The starting design is a 93-residue helical minibinder aimed at a bacterial methylmalonyl-CoA epimerase.

Target sequence: MKILGIEHIGIAVEDTENRSPFWEHVLGINRTTTEIVEHEGVKTDIYNTGKGKVELLKSISDDSTIEKFLNKKGEGIHHVCFEVDNIKQAIIELKEKNISIVSENPSIGAEGYKIVFIHPKSTGGVLVELAEKTT

Starting binder: DDRILTPEERERFKRRLKRMKEDFEDLYDEFVEEAGDSNLSDLDDLRDQFYKVLDFIFDELENDEDADEDEVEDLFFFLVIFARRFKRFFYNN

Computed backbone of the complex, before any changes:
């Protein structure tokens, strides 16, 4: 597999209104999208730098996985996604190296990404996503 | 802090998984009702991948004696990522 770059970094934040001025006004990176997953209790604000994205992850429920991260670890980098040239080849190489993969699924949607999730036991506790842009 | 889950903690996570599964199924049913026929196969593929992640977490809770709270919370976040992609697909198509 060839790593093409960082597709995005996810950052857990206590409150997006308190943190967005830094990204928007200090660094001058405009928010391009907000996504809400109500059932999972997570709101995501997406900032596209042109060479990767920053995602601010806010909890909107008392029992979301982001709320639990914040309570235990505070604000900070939550996960990283790397863009790869070939997700199928990446899966083969990961399996050959005995790296645990949580899920293999094609990306079906406007972005056209295929993704895999790497089990955190293999990374020393870092949440890692690999993604291939289709077409 | 590698804290191995107690049997009670494992049962709480399993109940949370069941709730998340039910919530996702409600969302899936809503989108299928609104989707055109050309999108149903893609929605079913996304649903099947959500179930694969959910089943992986359930198996970890049942069979991994060394599972800890931080690892399981990280695995739960993969369900959030997938639910986000599911909603993104529906609203962009």

Binder helix 3 lies across the target's strands and supplies most of the interface. Its F77 nestles among the target's L57, T65, I66, H78, H79 and L127, while its R84 forms salt bridges with the target's E35 and E55. Helix 2 rests on target V102, and helix 1 touches target H39 and E40.

Every structure and outcome here is computed, and none is measured. Each step mutates the incumbent, the best binder so far, and is judged against it.

## Step 1: D1S

Problem: What does D1S do at the binder's N-terminus?

Solution: The ranking holds level, so the incumbent stays. Neither aspartate nor serine keeps steady contact with the target, which probably makes the lost charge irrelevant.

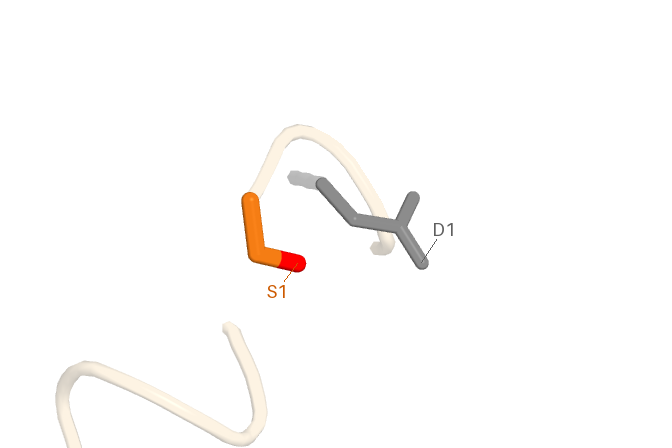
D1S, with no target residue near enough to draw; close-ups show old side chains in gray, new ones in orange and target residues in blue. Throughout, dashed lines are the polar contacts of just the one model drawn; the discussion ignores those that don't recur across predictions.

## Step 2: D64E and E69Q

Problem: How do D64E, in a loop, and E69Q, in helix 3, fare?

Solution: The modelled interaction is about the same, and neither mutation is kept. Binder D64 and E69 form salt bridges with target K121 and K72, respectively. The longer E64 only grazes its lysine, and neutral Q69 has no steady partner, so these bridges look dispensable.

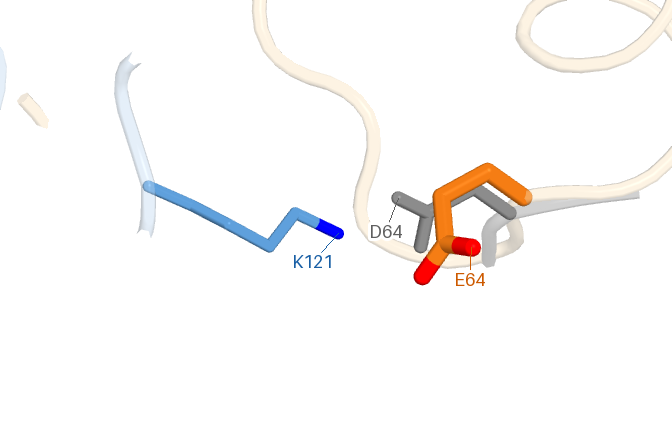
D64E beside target K121.

## Step 3: Q49L, L75A and F77Y

Problem: What follows from Q49L in helix 2 with L75A and F77Y in helix 3?

Solution: The variant underperforms in silico and is dropped. In the incumbent, Q49 brushes target N105, L75 leans on target V102, and F77 fills its pocket. The variant cannot be placed reliably on the target, so there are no new contacts to explain the loss.

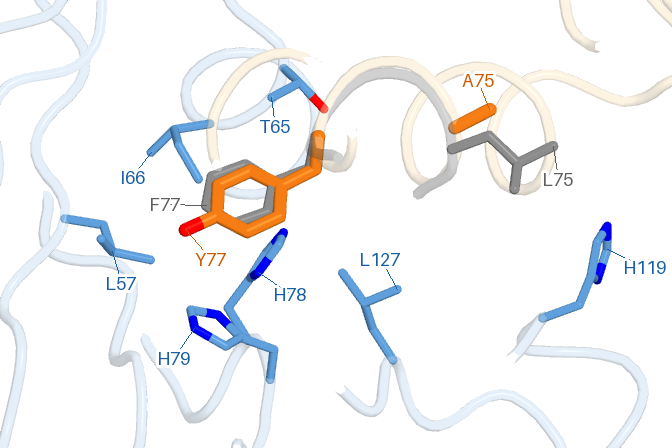
F77Y and L75A with target L57, T65, I66, H78, H79, H119 and L127.

## Step 4: D29N and R85E

Problem: What happens with D29N in helix 1 and R85E in helix 3?

Solution: There is no real predicted change, and the incumbent stands. Binder position 29 has no steady contact either way. E85 gives up arginine's hydrogen bond to the backbone of target Y113 but still lies against target I115, suggesting that charge matters little here.

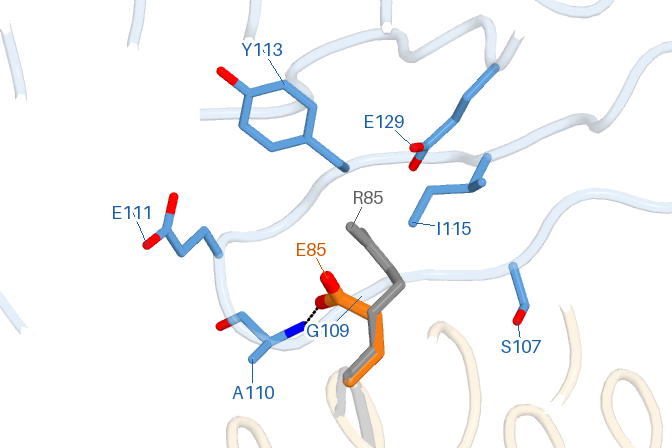
R85E near target E111, Y113, I115 and E129.

## Step 5: D70Y and V80I

Problem: Where do D70Y and V80I, both in helix 3, leave the design?

Solution: It ranks worse, and both are discarded. Y70 still touches target K72 but cannot form aspartate's salt bridge. The larger I80 adds target V37 to valine's contacts with target E40 and V42. Either the missing charge or crowding could be responsible.

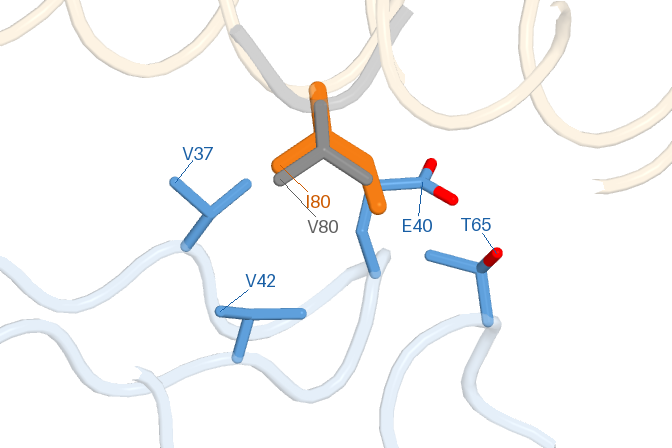
V80I among target V37, E40, V42 and T65.

## Step 6: D42V, K52Q and R88E

Problem: What comes of D42V and K52Q in helix 2 with R88E in helix 3?

Solution: The result is a tie in silico, so nothing carries forward. V42 loses aspartate's faint contact with target I108. Q52, unlike the lysine, hydrogen-bonds to target S103 and the backbone of target N105. E88 turns a salt bridge with target E35 into a meeting of like charges. These effects may cancel, or may all be small.

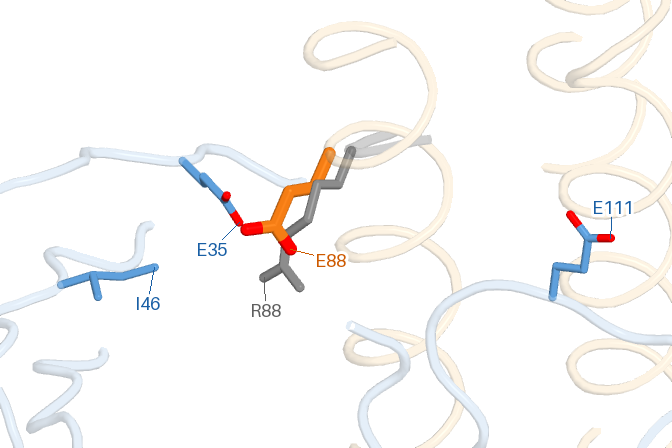
R88E near target E35, I46 and E111.

## Step 7: F13Y and D74Q

Problem: How does the binder respond to F13Y in helix 1 and D74Q in helix 3?

Solution: This is a predicted gain, and the pair enters the incumbent. Y13 just reaches target K68, where phenylalanine had no steady contact. Q74 keeps aspartate's contact with target L127, adds target P120 and hydrogen-bonds to the backbone of target G125. A longer, neutral amide can donate a bond that aspartate cannot, a plausible benefit, though the mutations are not separated here.

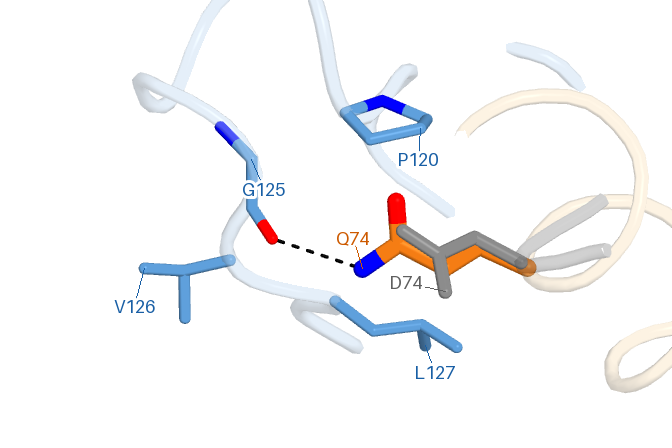
D74Q with target P120, G125, V126 and L127.

## Step 8: F56T

Problem: What is the effect of F56T in helix 2?

Solution: The design ranks about the same, and F56 stays. The ring touches target V102 and H119, whereas threonine reaches only V102. Binder E60 takes over from binder E71 in hydrogen-bonding to that histidine, so this edge seems able to rearrange around a smaller side chain.

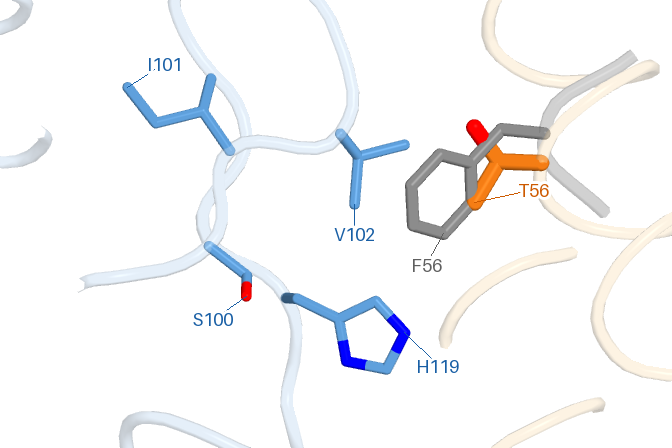
F56T beside target V102 and H119.

## Step 9: Q49S and R84T

Problem: How do Q49S in helix 2 and R84T in helix 3 play out?

Solution: The modelled interaction gets weaker, and the pair is rejected. S49 trades packing on target N105 for a hydrogen bond to the backbone of target E104. T84 retains target V37 but loses target T44 and the salt bridges to target E35 and E55. Removing a long cation from this acidic patch is the likelier cause.

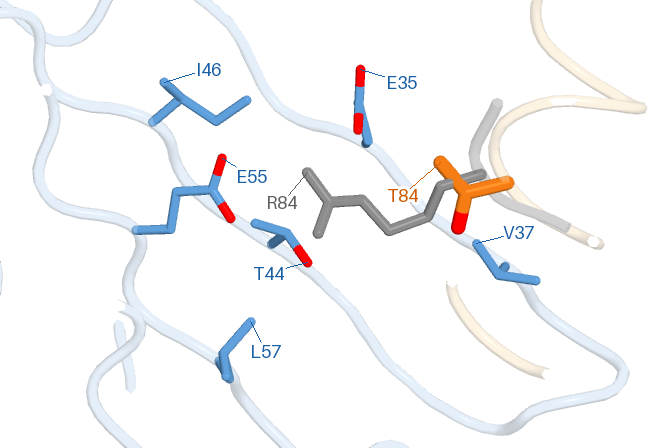
R84T facing target E35, V37, T44 and E55.

## Step 10: F82Y, R85H and R88E

Problem: What do F82Y, R85H and R88E do together near the end of helix 3?

Solution: They bring a predicted loss and are set aside. Y82 stays on target F117 and swaps packing on target I115 for a bond to its backbone. H85 keeps that isoleucine but loses target E111. E88 forfeits salt bridges to target E35 and E111. Each arginine was replaced without evident cost in earlier combinations, so losing both, or adding the hydroxyl, may be the trouble.

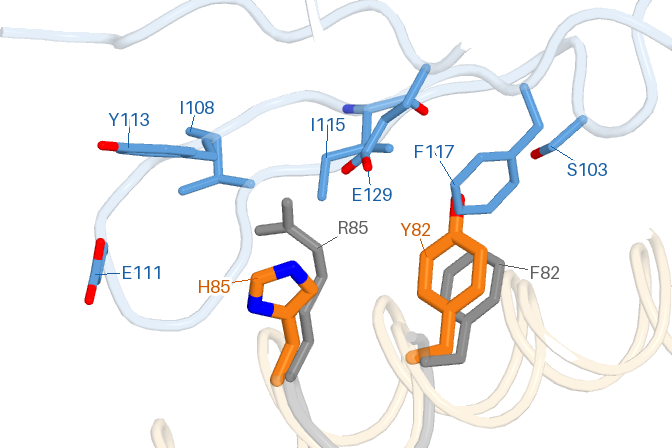
R85H and F82Y near target E111, I115 and F117.

## Step 11: K52S and Q74D

Problem: What about K52S in helix 2 with the reversion Q74D in helix 3?

Solution: The ranking is essentially unmoved, and the incumbent remains. Binder position 52 exchanges a glancing contact with target N105 for one with target S103. D74 keeps target L127 but lets go of target P120 and G125. That this costs nothing evident cautions against crediting glutamine alone for step 7.

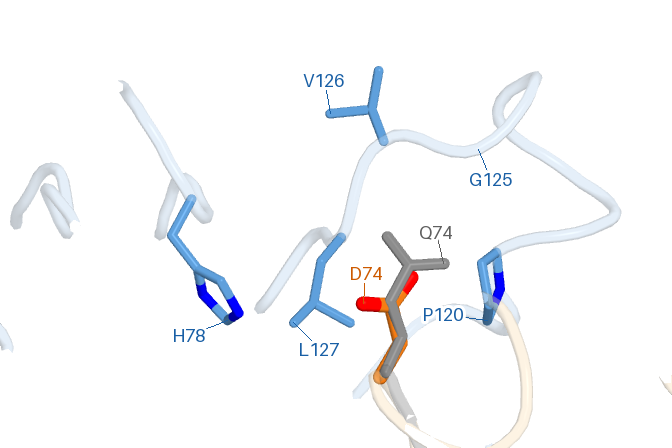
Q74D with target H78, P120, G125 and L127.

## Step 12: Q49S

Problem: How does Q49S in helix 2 behave alone?

Solution: It performs on a par with the incumbent in silico and is not adopted. Glutamine rests on target N105, while serine only skims target N105 and S107. This tolerance points to R84T as the source of the loss in step 9.

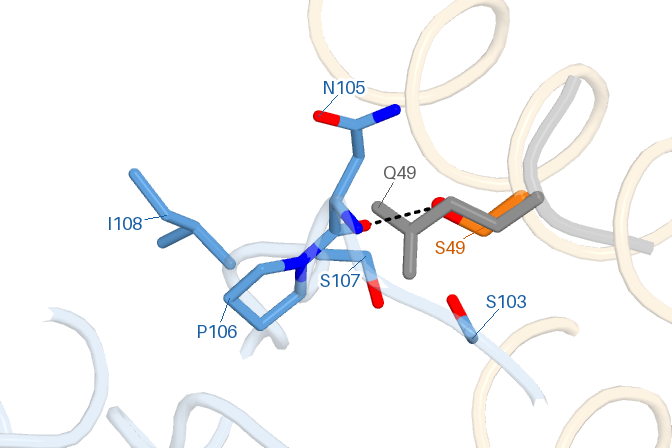
Q49S beside target N105, P106 and S107.

## Step 13: F78A

Problem: What does F78A do in the middle of helix 3?

Solution: It outperforms the incumbent in silico and replaces it. Phenylalanine contacts target V102, F117 and L127, and alanine here keeps only F117. Meanwhile, binder E71 settles against target P120 and K121, and binder E60 takes over its hydrogen bond to target H119. The ring may have been too bulky for the helix to seat comfortably.

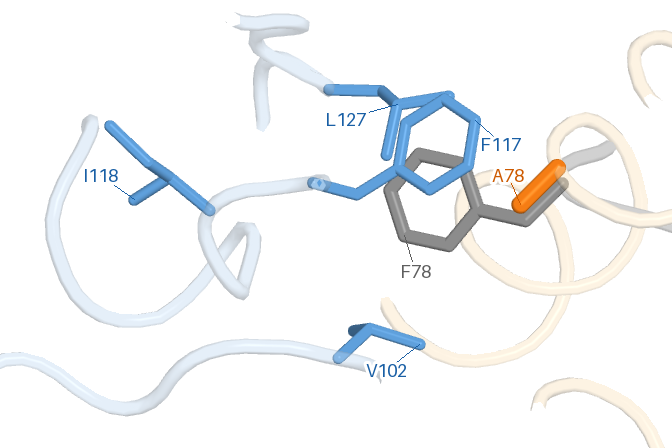
F78A against target V102, F117 and L127.

## Step 14: E60H and F77Y

Problem: How do E60H in helix 2 and F77Y in helix 3 compare with the incumbent?

Solution: The prediction is a draw, and neither is retained. H60 loses glutamate's hydrogen bond and only brushes target H119 and K121. Y77 touches the same pocket residues as phenylalanine. The hydroxyl appears tolerated, at least in this background, so step 3 cannot simply be blamed on it.

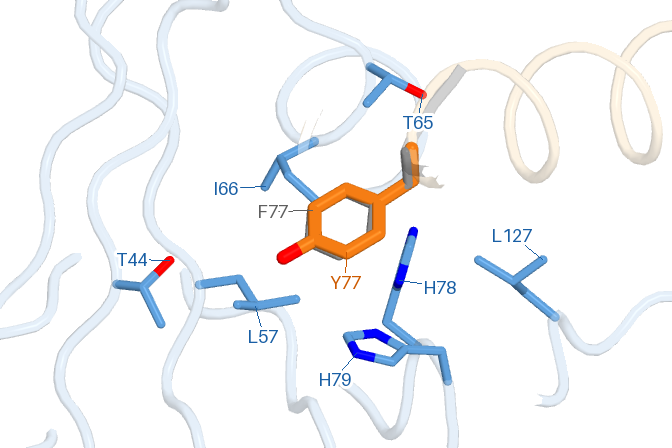
F77Y among target L57, T65, I66, H78, H79 and L127.

## Step 15: L46R, E71K and L75F

Problem: What results from L46R in helix 2 with E71K and L75F in helix 3?

Solution: The variant ranks far worse and is discarded. Binder position 46 remains marginal, near target E111. K71 keeps target P120 but loses target H119 and K121, perhaps repelled by the latter. F75 adds target V102 to leucine's contacts with target H119 and P120, yet binder F56 and E60 both leave that histidine. Charge reversal, bulk or both may unsettle this region.

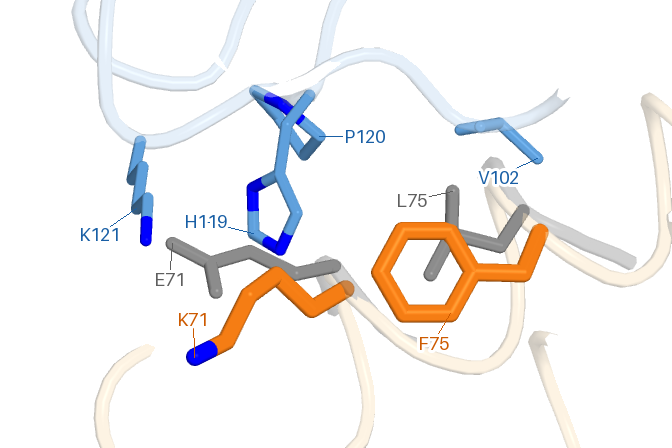
L75F and E71K near target V102, H119, P120 and K121.

## Step 16: D1S, F82L and A83M

Problem: What happens when N-terminal D1S joins F82L and A83M in helix 3?

Solution: The modelled interaction gets stronger, and all three are kept. Binder position 1 still has no steady contact. L82 holds target F117 but releases target I115, whose backbone now bonds to binder Q49. M83 extends alanine's contact with target E40 to target V37. Since D1S alone made no difference, the other two probably account for the gain, in unknown shares.

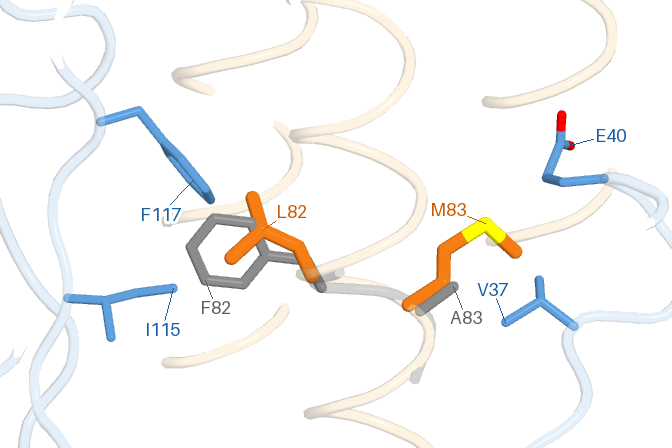
F82L and A83M with target V37, E40, I115 and F117.

## What this target wants

The best design carries D1S, F13Y, D74Q, F78A, F82L and A83M. It ranks far better than the start, with a confidently predicted interface.

Final binder: SDRILTPEERERYKRRLKRMKEDFEDLYDEFVEEAGDSNLSDLDDLRDQFYKVLDFIFDELENDEDADEDEVEQLFFALVILMRRFKRFFYNN

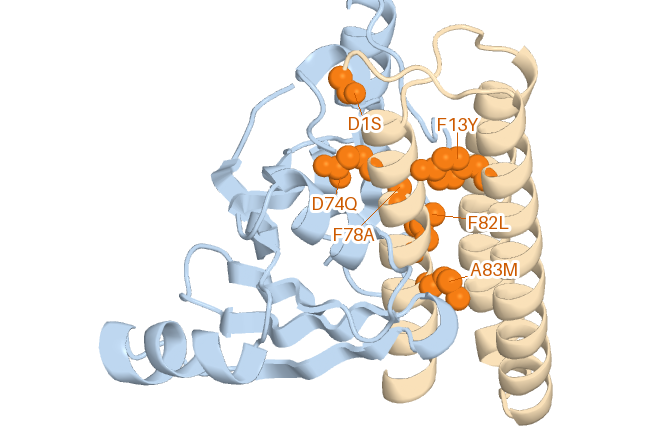
The final complex, with the target pale blue, the binder pale orange and side chains that differ from the start as orange spheres.

The predictions favor an interface carried by binder helix 3, with side chains sized to fit. They keep an aromatic ring at 77, in the pocket around target L57 and I66, and prefer alanine to phenylalanine at 78, over target F117 and L127. They also favor a long cation at 84, facing target E35 and E55. Leucine at 82, methionine at 83 and glutamine at 74 suit the model, although each gains only in company.

The clearest thing to avoid is shortening and neutralizing binder R84. Other predicted losses come from combinations, which counsel caution about pairing a cation at 71 with bulk at 75, enlarging 80 while removing the acid at 70, or losing both R85 and R88 alongside a tyrosine at 82. The binder's N-terminus, its salt bridges at 64 and 69, and its positions 52 and 56 appear more forgiving.